# A nanobody against a DUF4873 domain-containing protein from Nocardia colli

Target sequence: MAQRSAADRSPHAGADYYGDATLVVRGVEVPVRLELRGYPEPTDGVYRWVGRIEANDALTEILGDEQRTACVVRAGADARPAVVGDRDLWDRYRIMGKSTPPYPLP

Starting nanobody: EVQLVESGGGLVQAGGSLRLFCAASGFISSKGFAAWLRQAPGKRREWVALITSRGTTMYADSVKDRFTISRDNAKNTVSLQMNSLKPEDTAIYFCARLTDSRKLLWGQGTQVTVSS

Backbone model:
Amino acid sequence: MAQRSAADRSPHAGADYYGDATLVVRGVEVPVRLELRGYPEPTDGVYRWVGRIEANDALTEILGDEQRTACVVRAGADARPAVVGDRDLWDRYRIMGKSTPPYPLP
Amino acid sequence: EVQLVESGGGLVQAGGSLRLFCAASGFISSKGFAAWLRQAPGKRREWVALITSRGTTMYADSVKDRFTISRDNAKNTVSLQMNSLKPEDTAIYFCARLTDSRKLLWGQGTQVTVSS
């Protein structure tokens, strides 16, 4: 049986999107890098997407210890409502949304 | 309640320069970011520039390399140097500052008009 390629071991191999984005939070645009992955929720069929935002000085100053703050995430031309918060020990915020993601679906 | 007051706006010809200032009526901690936003007639308010408490700056693509945000923590002021102005820079410019309570304070704005 053939082994998986070395590319499958990258730290972002499981992401549906990894790259630049813009978060709009409290009227301020924050350029970020983030990783997103999505799945159809089996209990209601609504597509969900979730990920982490790489540590970002401006975002930490805006959000602090907030658990759930409304935002808009823009990747390229696509802007989608999302919720951001729950900073981890490495100052990376969780971001999540429902329905259409800000990245192309496969 | 602390208030932000913008100044330095006015009428300028295309290619010219203006410097905006944002002053606080009282104490605001220097540990929060400061930002400039603008709103043109009939358009949404848009982000222009941001400077963090550590001095990291960020700019909208439309103003990058033409505008410079800076802060003077001793005077508790924030400024925006605007060079190579274009008619599409015409807008009301607003200062925003994050307080220690993570409340965002806004100024009332200053008009900038760039004529061709």

The site had two parts: a target helix carrying Asp57, Ala58, Glu61 and Ile62, and a neighbouring loop and strand running from Arg26 to Pro31. The nanobody's CDRs gathered around the helix, while its framework Trp47 rested on target Glu29.

Every structure and binding effect here was computed, and none was measured. We number each chain sequentially, without an antibody scheme, and compare each mutant with the current lead.

## CDR1 and CDR2 along the helix

Let's begin with Ile28→Leu + Gly32→Leu, which raised predicted affinity. In CDR1, position 28 stayed clear of the target and position 32 still only grazed target Glu61. Elsewhere, binder Phe33, Leu104 and Trp106 gained packing on target Ala58, Arg26 and Gly27, respectively, while binder Met58 lost its contact with that alanine. The benefit was perhaps indirect, and the pair became the current lead.

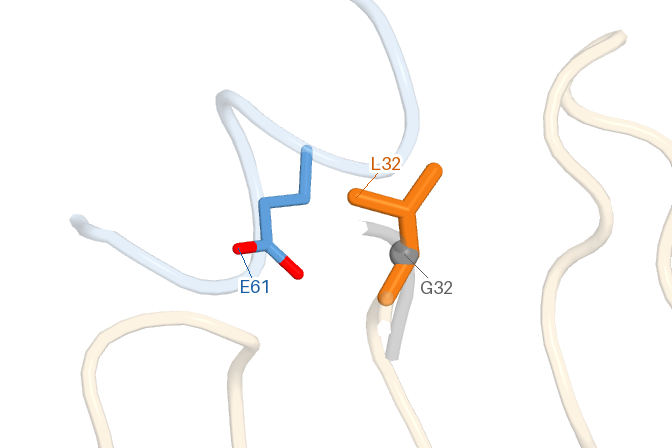
Gly32→Leu beside target Glu61, with the old side chain gray, the new one orange and the target blue. Each close-up shows one of several predicted models, with close polar atoms joined by dashes; the text follows the consensus of the predictions, so the two can differ.

With Phe33→Lys + Met58→Leu, computed binding went down sharply, and no reliable pose emerged. The phenylalanine had covered target Val28, Ala58 and Ile62, and the CDR2 methionine had touched target Pro31. Burying a charge against that greasy patch was probably costly, though either mutation could have contributed.

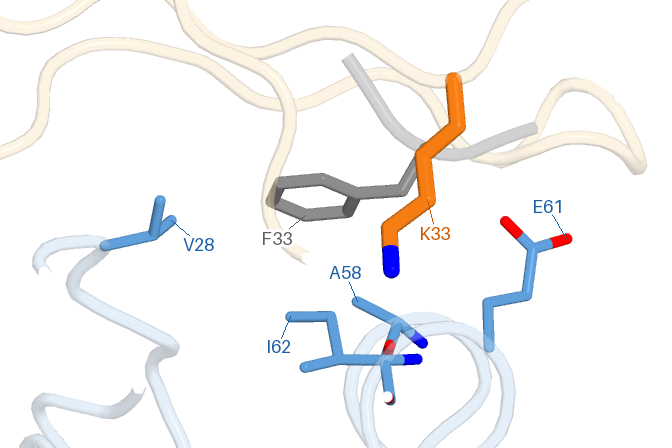
Phe33→Lys, overlaid on the earlier pose, with target Val28, Ala58, Glu61 and Ile62.

Ser53→Lys + Thr56→Arg, both in CDR2, gave a poorer predicted binder. Lys53 kept the backbone hydrogen bond to target Glu61 but lost serine's side-chain bond, and Arg56 gave up threonine's bond to target Asp57. Positive charge near acids sounds attractive, yet neither formed a salt bridge.

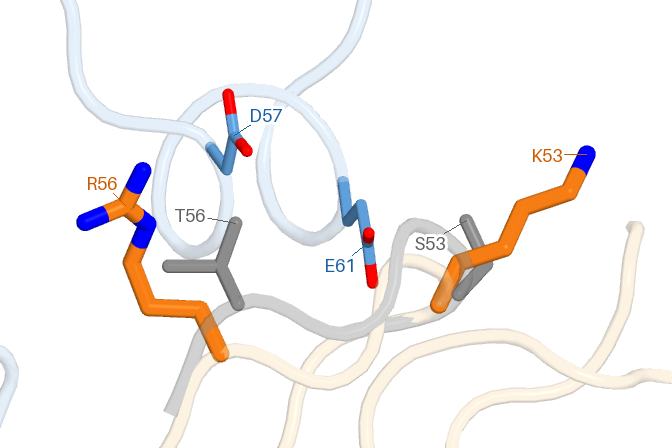
Ser53→Lys + Thr56→Arg with target Asp57 and Glu61.

Predicted affinity fell steeply for Leu32→His + Arg102→Leu, and the binder's placement became uncertain. Leu32 had made little contact, whereas Arg102 in CDR3 had hydrogen-bonded to the backbone of target Glu61. A leucine side chain cannot do that, which may explain part of the loss.

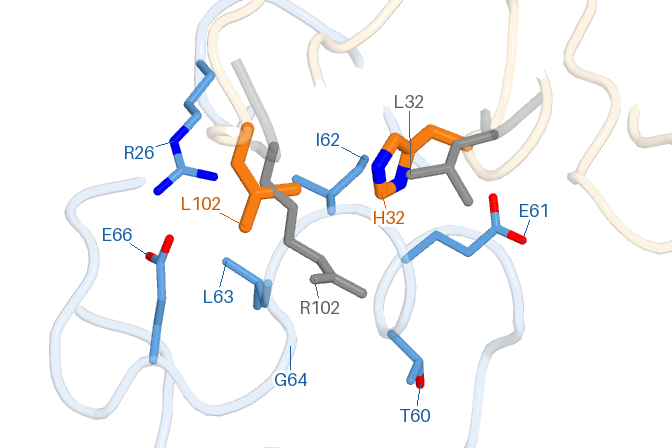
Leu32→His + Arg102→Leu, overlaid on the earlier pose, with target residues including Arg26, Glu61, Ile62 and Glu66.

Leu50→Ile left computed binding essentially unchanged. This CDR2 residue traded packing on target Ala58 for light touches on Glu29, Pro31 and Ala58, apparently an even exchange. The current lead stayed.

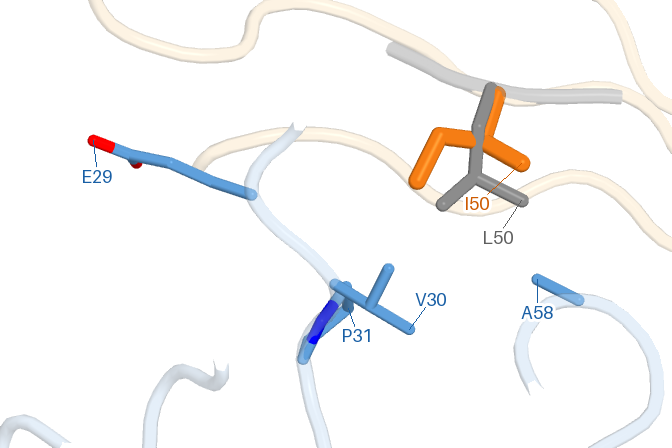
Leu50→Ile with target Glu29, Val30, Pro31 and Ala58.

For Leu32→Phe + Ser53→Gly, predicted affinity was lower, and the pose was too uncertain to read. Glycine removed the hydroxyl that had bonded to target Glu61, while phenylalanine added bulk near the same residue. Either might have mattered.

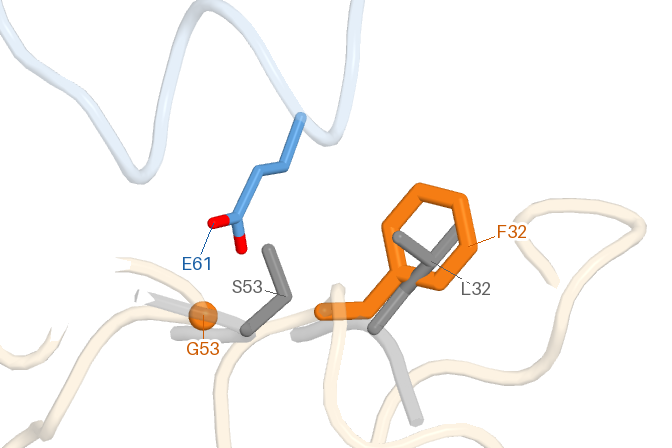
Leu32→Phe + Ser53→Gly beside target Glu61.

## CDR3 and the margins of the site

Leu104→Phe made a better predicted binder. In CDR3, leucine had packed on target Arg26 and Val28; the larger ring kept both and also reached Ile62, linking loop and strand to the helix. Binder Phe33 added packing on target Glu61, and binder Arg102 a backbone hydrogen bond to target Arg26. The ring probably filled the space more completely, and this mutant became the current lead.

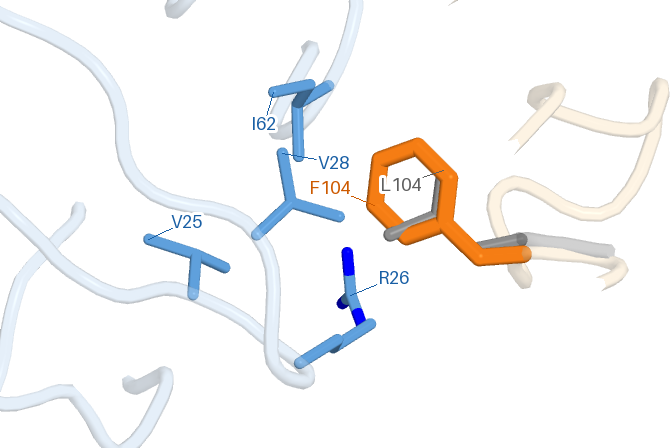
Leu104→Phe with target Val25, Arg26, Val28 and Ile62.

Computed binding went up with Ser30→Gly + Leu50→Ile. Position 30 in CDR1 made no lasting contact either way, and Ile50 again swapped packing for light touches. Framework Arg44 gained a salt bridge to target Glu29, and binder Met58 regained target Ala58. Since Ile50 alone had been neutral in an earlier lead, glycine's backbone freedom may have helped, alone or in combination. Both mutations were carried forward.

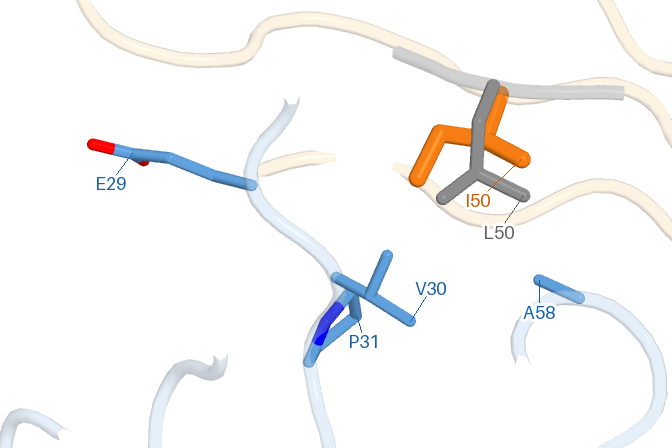
Leu50→Ile with target Glu29, Val30, Pro31 and Ala58.

Gly55→Asp + Asp100→Ser made no real difference to predicted affinity. These CDR2 and CDR3 positions had no stable contact with the target before or after, and neither mutation was kept.

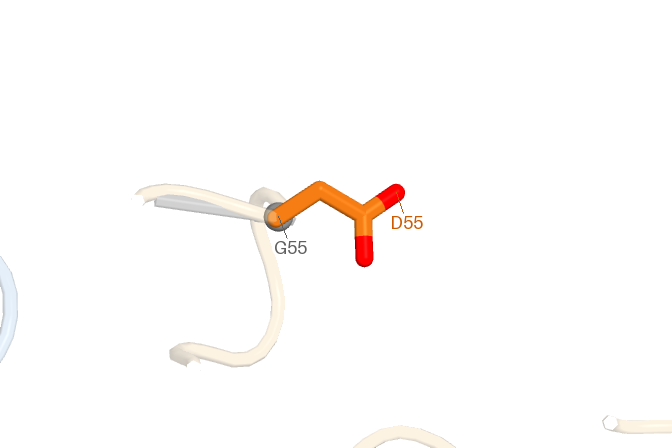
Gly55→Asp, with no target residue near enough to draw.

## Around the acidic face of the helix

Thr52→Gly + Leu98→Val was a much poorer predicted binder, with no dependable pose. Thr52 in CDR2 had hydrogen-bonded to target Asp57 and packed on it and Ala58, while Leu98 in CDR3 had leaned on target Glu61. Shortening both plausibly removed support from two points on the helix.

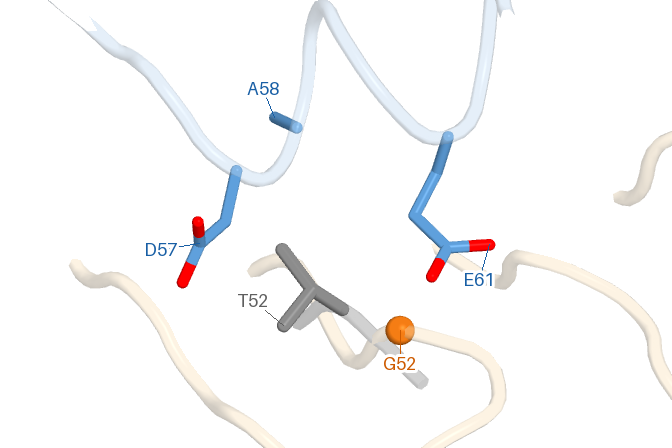
Thr52→Gly with target Asp57, Ala58 and Glu61.

Predicted affinity also dropped a long way with Thr52→Phe + Met58→Lys, again without a credible pose. Phenylalanine lacked threonine's hydroxyl, and lysine put a charge where methionine had packed on target Pro31 and Ala58. So neither mutant replacing Thr52 had fared well, although each carried a second mutation.

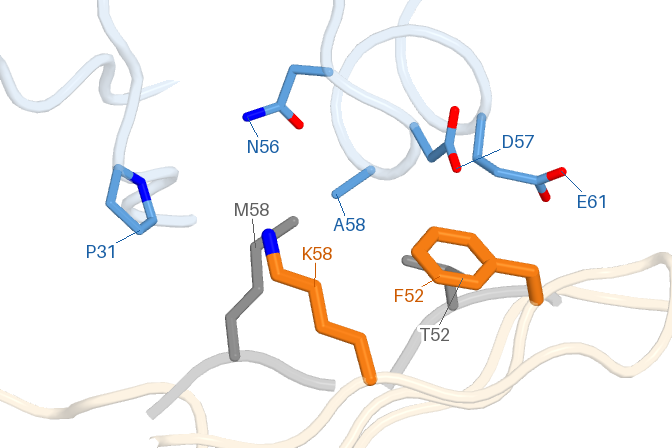
Thr52→Phe + Met58→Lys with target Pro31, Asn56, Asp57, Ala58 and Glu61.

Ser53→Arg + Leu98→Val sent computed binding far down. Arg53 retained only the backbone bond to target Glu61, and Val98 lost its packing there, merely brushing target Ile62. Binder Thr56 lost packing on target Asp57, and binder Arg102 lost both hydrogen bonds. Valine may have been too short to brace this region, but it was never tested alone.

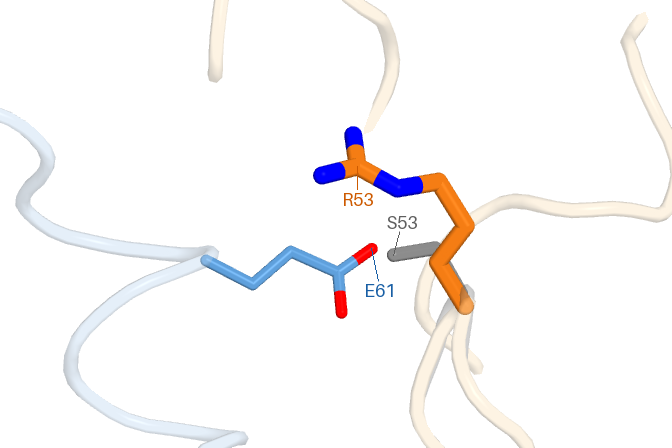
Ser53→Arg beside target Glu61.

For the single mutation Arg102→Glu, predicted affinity was much lower, and no convincing complex formed. Arginine had bonded through its backbone to target Arg26 and through its side chain to the backbone of target Glu61. Glutamate could not donate that second bond, and it probably repelled the nearby target Glu61 and Glu66.

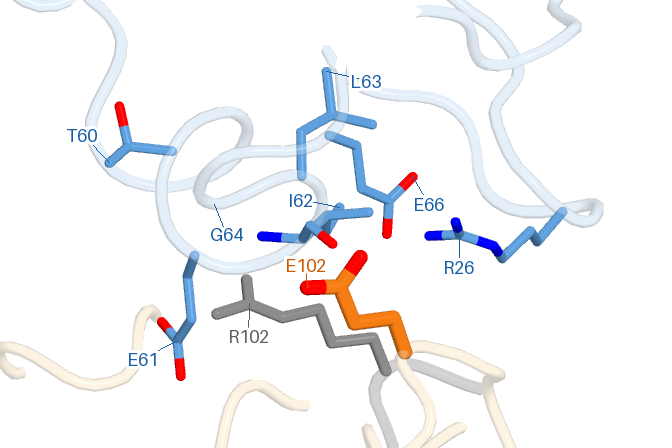
Arg102→Glu, overlaid on the earlier pose, with target residues including Arg26, Glu61, Ile62 and Glu66.

Lys31→Met, in CDR1, lowered predicted affinity greatly. Lysine had only skimmed target Glu61, and methionine made no persistent contact. Yet the pose shifted: binder Phe33, Arg44 and Met58 lost contacts with target Glu61, Glu29 and Ala58, respectively. So light a touch hardly explains this, though longer-range attraction to the acidic helix might.

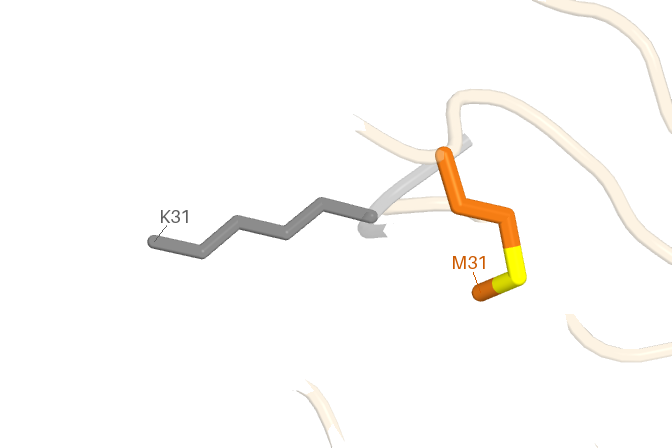
Lys31→Met, with the old binder overlaid on the new pose and no target residue near enough to draw.

## Between helix and strand

With Phe33→Leu + Ser53→Lys + Leu98→Met, predicted affinity rose. Leu33 let go of target Val28 but kept the helix packing and the backbone bond to Glu61. Met98 extended its packing from target Glu61 to Ile62, and Lys53 again kept only its backbone bond. Repacking around target Ile62 may have outweighed the lost hydroxyl, but no mutation could be credited individually. All three entered the current lead.

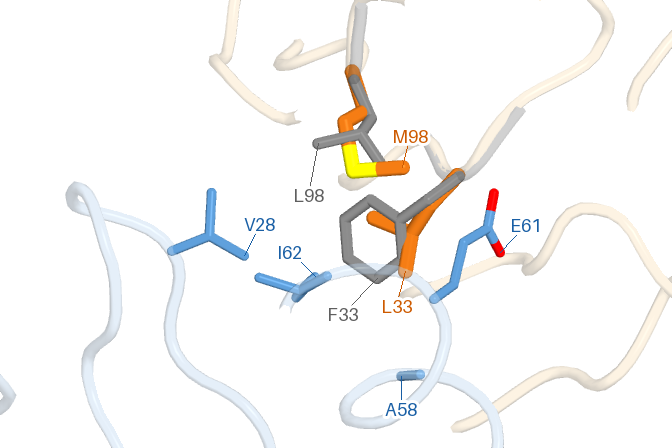
Phe33→Leu + Leu98→Met with target Val28, Ala58, Glu61 and Ile62.

Leu33→Lys + Ala96→Met produced a far poorer predicted binder, whose position could not be trusted. Lysine again put charge against target Ala58 and Ile62. Methionine, at the base of CDR3, may also have crowded target Val28, which alanine had just touched.

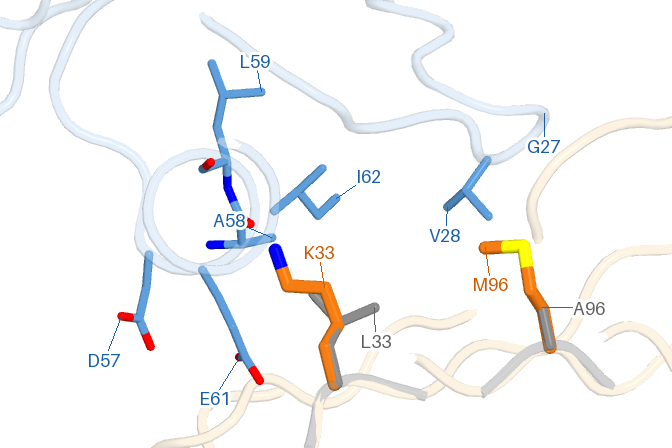
Leu33→Lys + Ala96→Met, overlaid on the earlier pose, with target residues including Val28, Ala58, Glu61 and Ile62.

## What this target wants

The best design was the lead that acquired Leu33, Lys53 and Met98, on top of Leu28, Gly30, Leu32, Ile50 and Phe104. Its interface was confidently modelled, and its predicted affinity was far higher than at the start.

Final nanobody: EVQLVESGGGLVQAGGSLRLFCAASGFLSGKLLAAWLRQAPGKRREWVAIITKRGTTMYADSVKDRFTISRDNAKNTVSLQMNSLKPEDTAIYFCARMTDSRKFLWGQGTQVTVSS

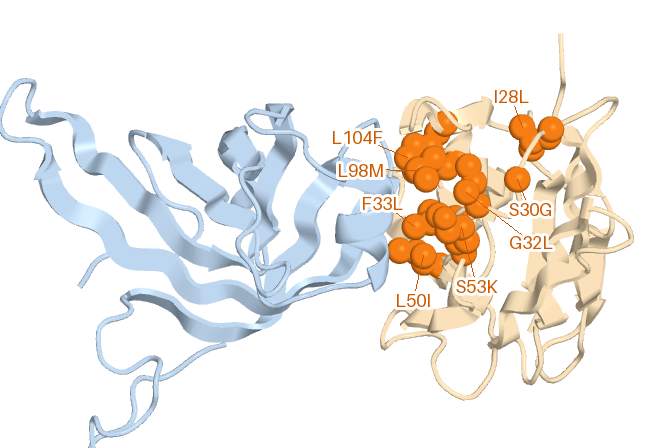
The final complex, with the target pale blue, the binder pale orange and the mutated side chains as orange spheres.

The predictions favored hydrophobic cover around target Ile62, supplied by binder Leu33, Met98 and Phe104, with the ring at 104 the one gain traced to a single mutation. Binder Trp47, Met58 and Trp106 extended the packing along the target's strand and loop.

They also favored polar partners for the acidic helix. Binder Thr52 and Thr56 hydrogen-bonded to target Asp57, and Arg54 formed a salt bridge with it. Binder positions 33 and 53 held target Glu61 through their backbones, so serine at 53 was not indispensable. Single mutations argued for keeping Lys31 and Arg102, the latter finally bonding to the backbone of target Ile62 and pairing with Glu66.

What should you avoid? The predictions most clearly disfavored an acid at binder position 102 and methionine in place of Lys31. On the weaker evidence of paired mutations, they also disfavored lysine at 33 or 58, valine at 98, and giving up the small hydroxyl side chain at 52.